# A nanobody against the Xre regulator

The surface this nanobody covers on Xre, an HTH-type transcriptional regulator from Bacillota, consists mainly of the end of one helix, a short loop and the start of the next helix. The loop offers a hydrophobic valine and exposed backbone, flanked by charged side chains. Every structure and outcome here is computed, and none comes from a binding measurement.

Target sequence: MENVIIAKRLVELRGVRTQKEVAESLGISISALSMYEIGQRIPRDEVKIKIAKYYGKSVQDIFFKQ

Starting nanobody: QVQLVETGGGLVQAGGSLRLSCVASGGKVSNMHMGWFRQAPGKERDFVAGIHKYTGSTYYQDSVKGRFTISRDNAKNTVYLQMNSLKPEDTAVYYCKARWLSYDDDGKEYYVWGRGTLVTVSS

Backbone model:
Amino acid sequence: MENVIIAKRLVELRGVRTQKEVAESLGISISALSMYEIGQRIPRDEVKIKIAKYYGKSVQDIFFKQ
Amino acid sequence: QVQLVETGGGLVQAGGSLRLSCVASGGKVSNMHMGWFRQAPGKERDFVAGIHKYTGSTYYQDSVKGRFTISRDNAKNTVYLQMNSLKPEDTAVYYCKARWLSYDDDGKEYYVWGRGTLVTVSS
Repeated sequence: MENVIIAKRLVELRGVRTQKEVAESLGISISALSMYEIGQRIPRDEVKIKIAKYYGKSVQDIFFKQ
Repeated sequence: QVQLVETGGGLVQAGGSLRLSCVASGGKVSNMHMGWFRQAPGKERDFVAGIHKYTGSTYYQDSVKGRFTISRDNAKNTVYLQMNSLKPEDTAVYYCKARWLSYDDDGKEYYVWGRGTLVTVSS
């Protein structure tokens, strides 16, 4: 359940950008980003911070808000 | 079907300004993620600027922040790209893109590109 909510937030935050562009900016693989966006994996804490900074949101708003 | 038509490209001197327009039909710009990409000769099509559906929050590639502004006019169903302080490296064909998900189709992703408009920045 949490993974699905987080995944939907990530897909919406990405907007018009491609997974390639976002993954490159985050320094992660396209495969890893895809797994986060389909709810198959939750990022490690260090990656959560990178994602939040990239999208201009807090870690809480993306990963811990209900 | 959604169609996008870009206008406003042309030749401009470095330091100059241009405003690009993207008129949408077959869909509302407020219901789609809208954005601009550009492609210089021999290069990949790269992200430039985007605007989120519903909220209208904007985001930019670092190289254009502070110089380019994306906006939309929902009444005219149009998205704009105001380009200021243009540099020769901004020379490219600029493309409008729309992206949306259809939850009636299990969240299937849809997207469309415009035909592009050429921007040439001379030194």

Residues are numbered sequentially along each chain, not by an antibody scheme. The target's loop runs from Gly15 to Thr18, with Val11 through Arg14 in the helix before it and Lys20 and Glu21 in the helix after it. At the start, the binder's His33, Phe37, Phe47, Tyr59 and Lys97 surround the target's Val16, while the binder's Glu44 forms a salt bridge with the target's Lys20.

Each variant is compared with the template, the best design so far, and its changes are kept only if it becomes the new template. All changes are in the binder.

## The helix end and the loop

H52N changes a CDR2 histidine that hydrogen-bonds to the backbone of the target's Glu12 and rests against its Leu13. Predicted affinity falls. The variant has no reliable binding pose, so its contacts cannot be described. Asparagine can still make hydrogen bonds, but it may be too small to replace the ring's packing.

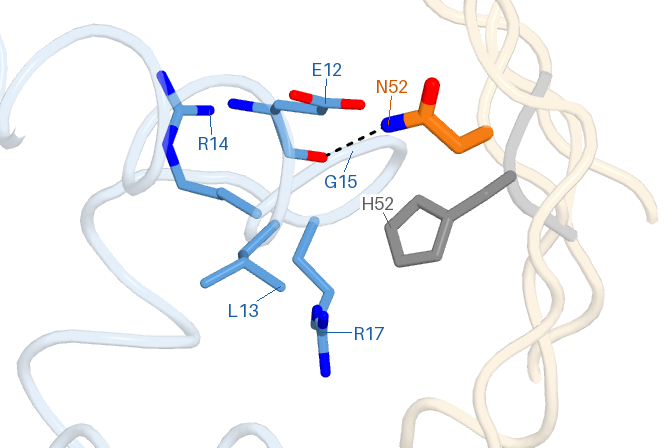
H52N near the target's Glu12, Leu13 and Arg17, with the old side chain in gray, the new one in orange and target residues in blue. Each close-up shows one of several predicted models, with close polar atoms joined by dashes; the text counts only contacts that most of the models share.

G35L puts a leucine in CDR1 where glycine only grazes the target's Val16. Computed binding goes down sharply, and again no dependable pose emerges. Glycine has no side chain, so it plausibly leaves room for the valine or for neighboring binder residues, room that leucine would fill.

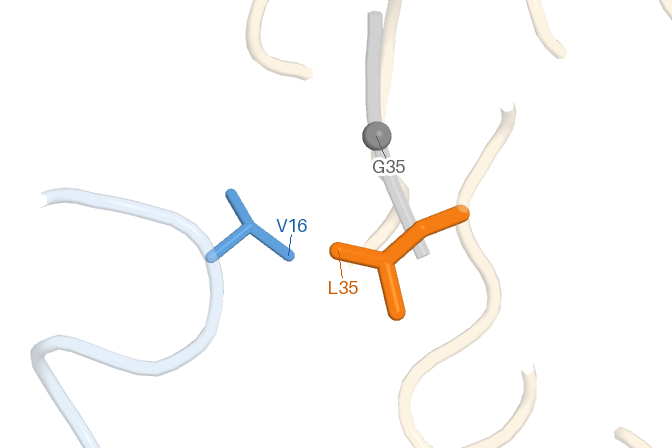
G35L beside the target's Val16.

H52Y returns to the histidine that contacts the target's Glu12 backbone and Leu13. Predicted affinity rises, and this variant becomes the template. Tyr52 packs against Leu13 and Gly15 and hydrogen-bonds to both the Leu13 backbone and Arg17. Elsewhere, the binder's Lys53 gains a salt bridge to Glu12, and its Arg99 gains a hydrogen bond to the Val11 backbone. A larger ring with a polar tip appears to span the junction of helix and loop better, perhaps settling its neighbors too.

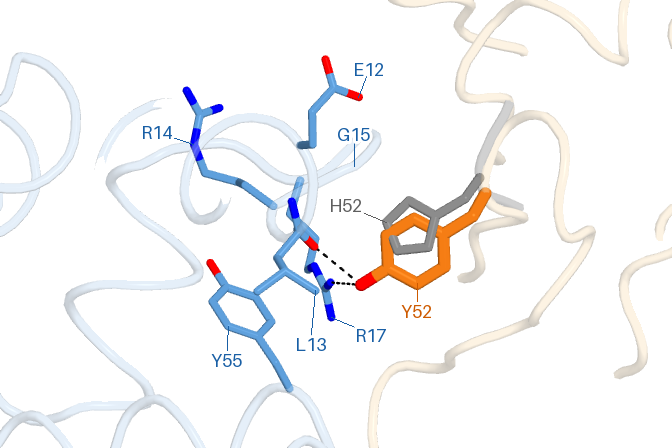
H52Y with the target's Glu12, Leu13, Gly15 and Arg17.

R99Y replaces a CDR3 arginine that hydrogen-bonds to the backbone of the target's Val11 and Gly15 and packs against Val11, while lying near the like-charged Arg14. The result is a large fall in predicted affinity. Tyr99 lies against Gly15 and Val16 but makes neither hydrogen bond, and the binder's Lys53 loses its salt bridge. Backbone carbonyls at the end of a helix suit positively charged donors, so keeping such a donor probably matters more than removing the repulsion.

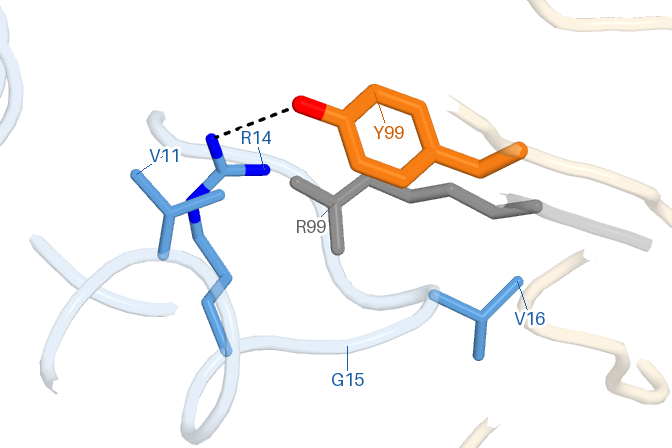
R99Y with the target's Val11, Arg14, Gly15 and Val16.

Y59R alters a CDR2 tyrosine that hydrogen-bonds to the backbone of the target's Val16 and packs against Val16 and Arg17. Computed binding goes down steeply. With no trustworthy pose, the reason is uncertain, but the change removes a flat packing surface and could bring a positive charge close to Arg17.

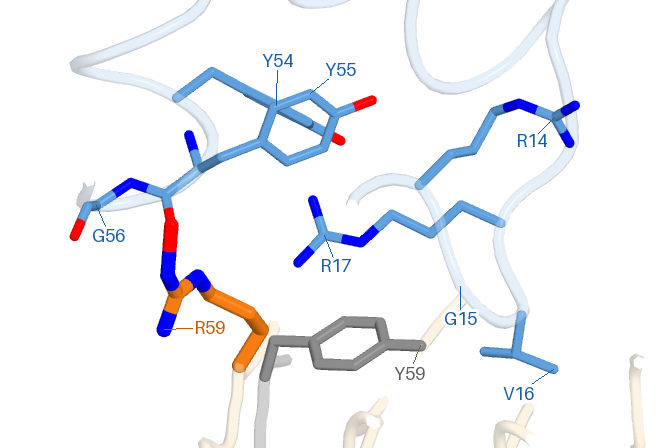
Y59R near the target's Arg14, Val16 and Arg17.

M34L changes a CDR1 methionine that has only marginal contact with the target's Val16. Predicted affinity falls. Leucine is just as marginal, yet the binder's Lys53 loses its salt bridge and its Tyr59 stops packing against Val16. This position usually faces the nanobody's core, so a branched side chain may shift the loops it supports.

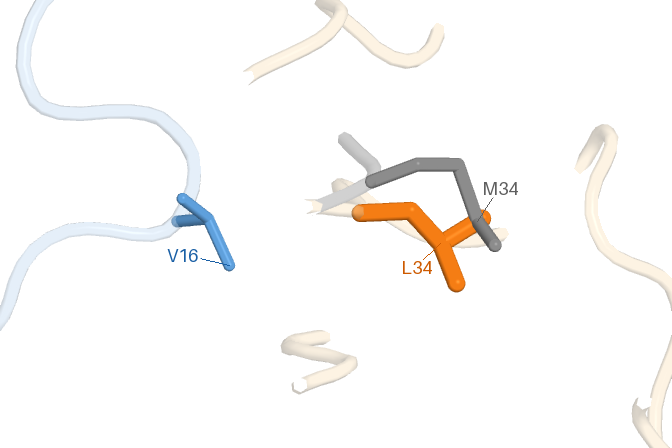
M34L and the target's Val16.

R99K swaps one positive side chain for another at the position that bonds to the target's Val11 and Gly15 backbone. Computed binding holds about steady, and the template keeps arginine. Lys99 retains the Gly15 hydrogen bond, remains near Arg14 and trades the Val11 contacts for packing against Val16. The binder's Lys53 salt bridge disappears here too, so its loss alone is unlikely to explain the earlier falls. Compared with tyrosine, lysine seems to preserve what counts: a flexible, charged donor that reaches Gly15.

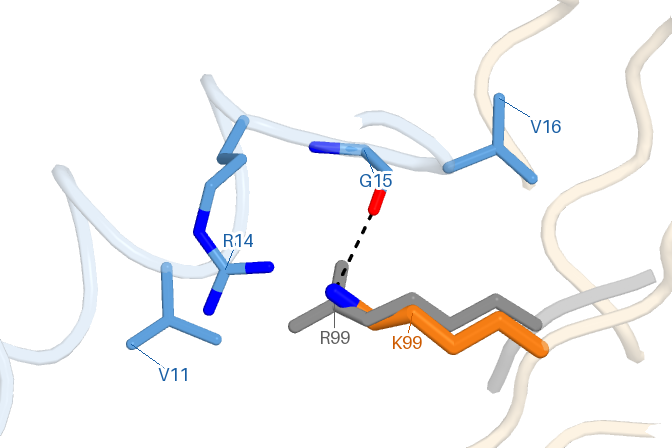
R99K with the target's Val11, Arg14, Gly15 and Val16.

## Glu12 and the adjoining loop

K53R changes the CDR2 lysine that forms a salt bridge with the target's Glu12. Computed binding goes up, making this variant the template. Arg53 forms the same bridge, so no new partner explains the gain. Arginine's flat guanidinium group can engage both oxygens of a carboxylate, which may make the pairing steadier.

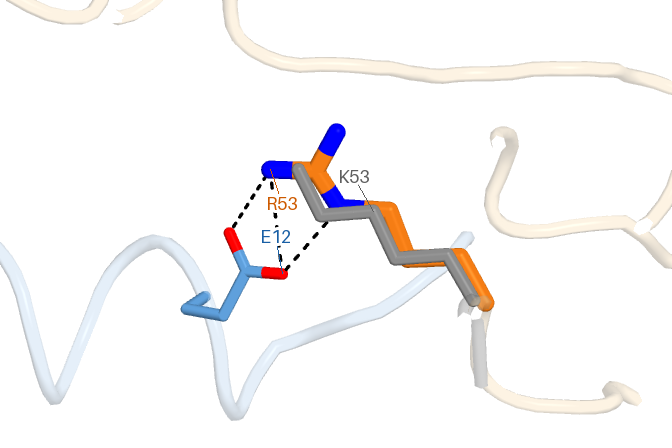
K53R and the target's Glu12.

Y52L and R53K come together, replacing the tyrosine that contacts the target's Leu13, Gly15 and Arg17 and the arginine paired with its Glu12. Predicted affinity falls a long way. Leu52 keeps only the packing against Leu13, and Lys53 has no stable target contact. The binder's His33 gains packing against Glu12, but His33, Tyr59 and Lys97 all lose their packing against Val16. One change undoes the previous gain and the other removes hydrogen bonds, so both may contribute.

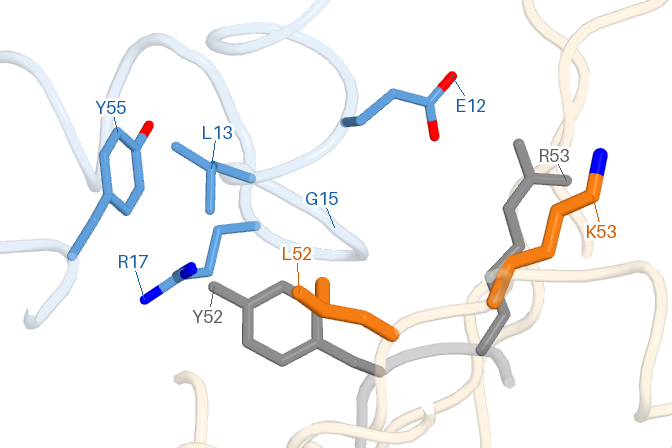
Y52L and R53K with the target's Glu12, Leu13, Gly15 and Arg17.

## Around Val16 and Arg17

Y59K puts lysine in place of the tyrosine that lies against the target's Val16 and Arg17 and bonds to the Val16 backbone. Computed binding goes down markedly. Lys59 still packs against Arg17 but makes neither Val16 contact. In CDR3, Arg99 gains packing against the target's Gly15, while Leu101 loses its contact with Glu12. A slender, flexible chain apparently cannot cover both loop residues as the ring does.

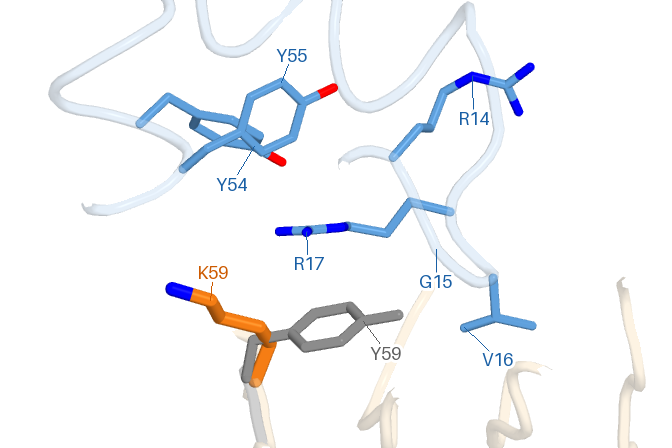
Y59K with the target's Arg14, Val16 and Arg17.

G50N adds a side chain to a CDR2 glycine that just brushes the target's Val16. Predicted affinity falls heavily. Asn50 packs against Val16 and hydrogen-bonds to its backbone, but the binder's Tyr59 loses both of those same contacts, and its His33 also stops packing against the valine. The asparagine seems to crowd out better partners, a reminder to judge a new contact together with whatever it displaces.

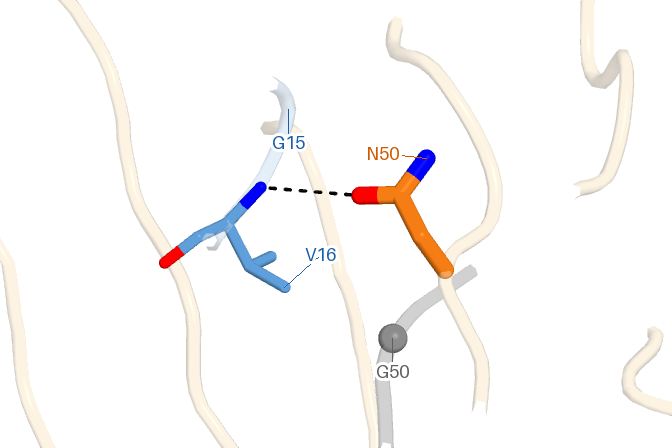
G50N with the target's Gly15 and Val16.

Y59N places a small, neutral residue where tyrosine engages the target's Val16 and Arg17. Computed binding goes down by a wide margin. Asn59 hardly reaches Arg17 and makes no Val16 contact, while the binder's Arg99 and Leu101 shift contacts as they do with Y59K. Since asparagine is uncharged, repulsion cannot account for all three results here. The likelier common cause is loss of tyrosine's packing and its reach to the backbone.

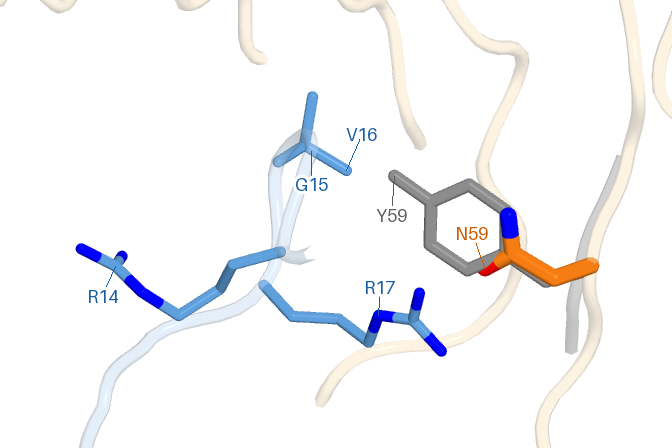
Y59N with the target's Arg14, Val16 and Arg17.

## The Glu12 side chain

R53H replaces the arginine that forms the salt bridge to the target's Glu12. A steep fall in predicted affinity follows. His53 makes only glancing contact with the glutamate, although the binder's Arg99 gains packing against Gly15. Histidine is shorter and mostly uncharged at neutral pH, so it probably lacks both the reach and the charge this pairing needs.

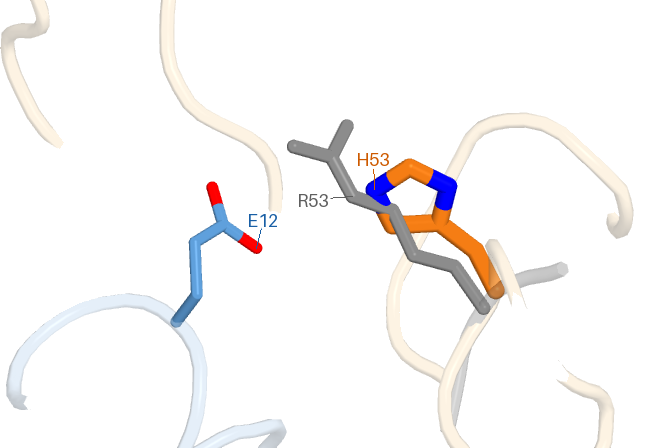
R53H and the target's Glu12.

## The rim of the interface

S30Y and N31D change two adjacent CDR1 residues, neither in steady contact with the target. Predicted affinity rises, and the pair enters the template. Tyr30 and Asp31 make no steady contact either, and the binder's Leu101 loses its packing against the target's Glu12. The contacts do not explain the gain. An effect on loop shape or overall charge is possible, and neither change can be credited alone.

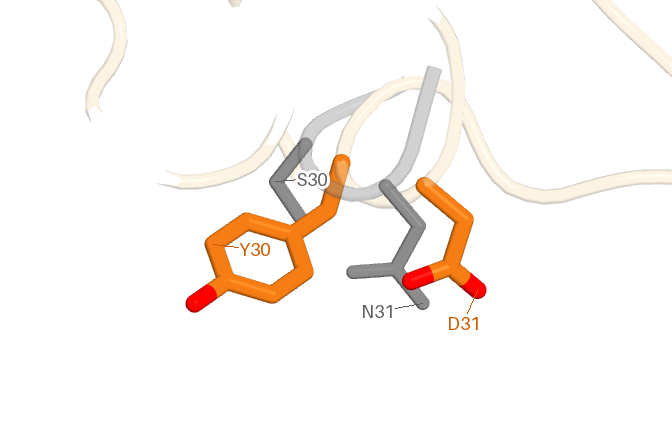
S30Y and N31D, with no target residue near enough to be drawn.

Y54G in CDR2 and D106P in CDR3 replace two more binder residues without a lasting target contact. Computed binding is essentially unchanged, so the template stays as it is. Neither new residue engages the target. Glycine and proline can alter a loop's flexibility considerably, but this pair appears to be tolerated.

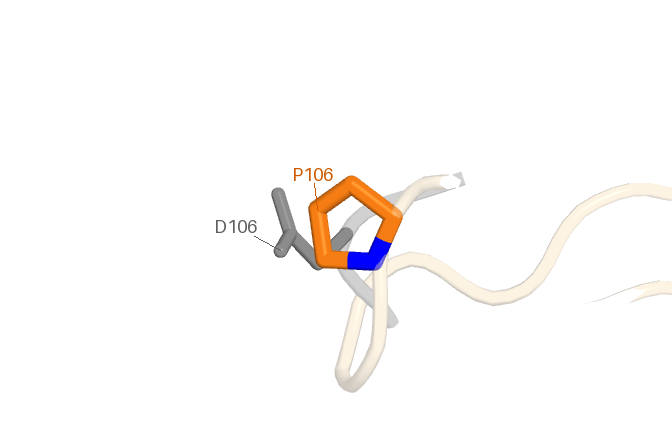
D106P, with no target residue near enough to be drawn.

Y111E substitutes an acid for a CDR3 tyrosine that has no regular contact with the target. Predicted affinity stays about level, and the change is not kept. Glu111 also finds no steady partner, which probably explains why such different chemistry matters so little.

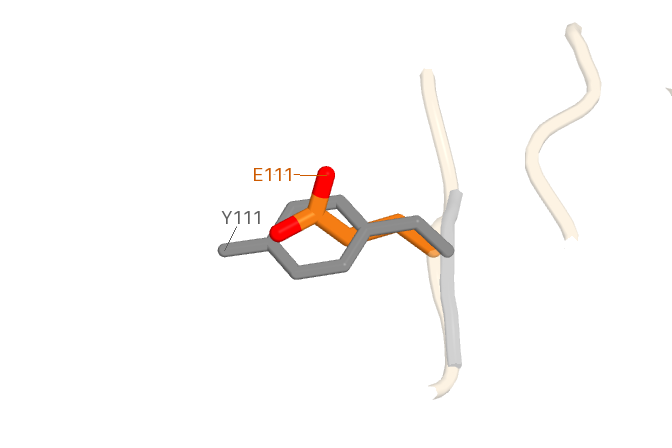
Y111E, with no target residue near enough to be drawn.

## What this surface asks of a binder

The best design carries S30Y, N31D, H52Y and K53R. Its predicted affinity is far above that of the starting nanobody, and its interface is modelled with confidence.

Final nanobody: QVQLVETGGGLVQAGGSLRLSCVASGGKVYDMHMGWFRQAPGKERDFVAGIYRYTGSTYYQDSVKGRFTISRDNAKNTVYLQMNSLKPEDTAVYYCKARWLSYDDDGKEYYVWGRGTLVTVSS

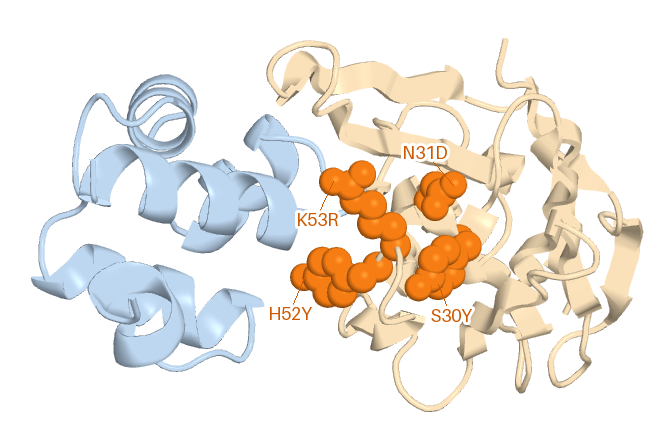
The whole final complex, with the target in pale blue, the binder in pale orange and side chains that differ from the start as orange spheres.

The predictions favor a binder that encloses the target's Val16 and hydrogen-bonds to the exposed backbone around it. The binder's His33, Phe37, Phe47, Tyr59 and Lys97 form that enclosure, although only position 59 among them is varied here. Tyrosine is preferred at both 59 and 52, probably because it combines broad packing with a hydrogen-bonding tip.

Opposite the target's Glu12, position 53 favors a long, positive side chain, with arginine ahead of lysine. At position 99, either of these serves as a donor to the Gly15 backbone, despite the nearby Arg14. The final model also pairs the binder's Glu44 with the target's Lys20 and its Glu109 with Arg14, and packs its Leu101 against Val11, though no variant tests these contacts.

The predictions argue against adding bulk at the binder's Gly35 and Gly50, replacing Met34 with leucine, giving up either contacting tyrosine, or putting the rings tried at 53 and 99 in place of a positive charge. Around Val16, they favor leaving the target room to sit among the partners it already has.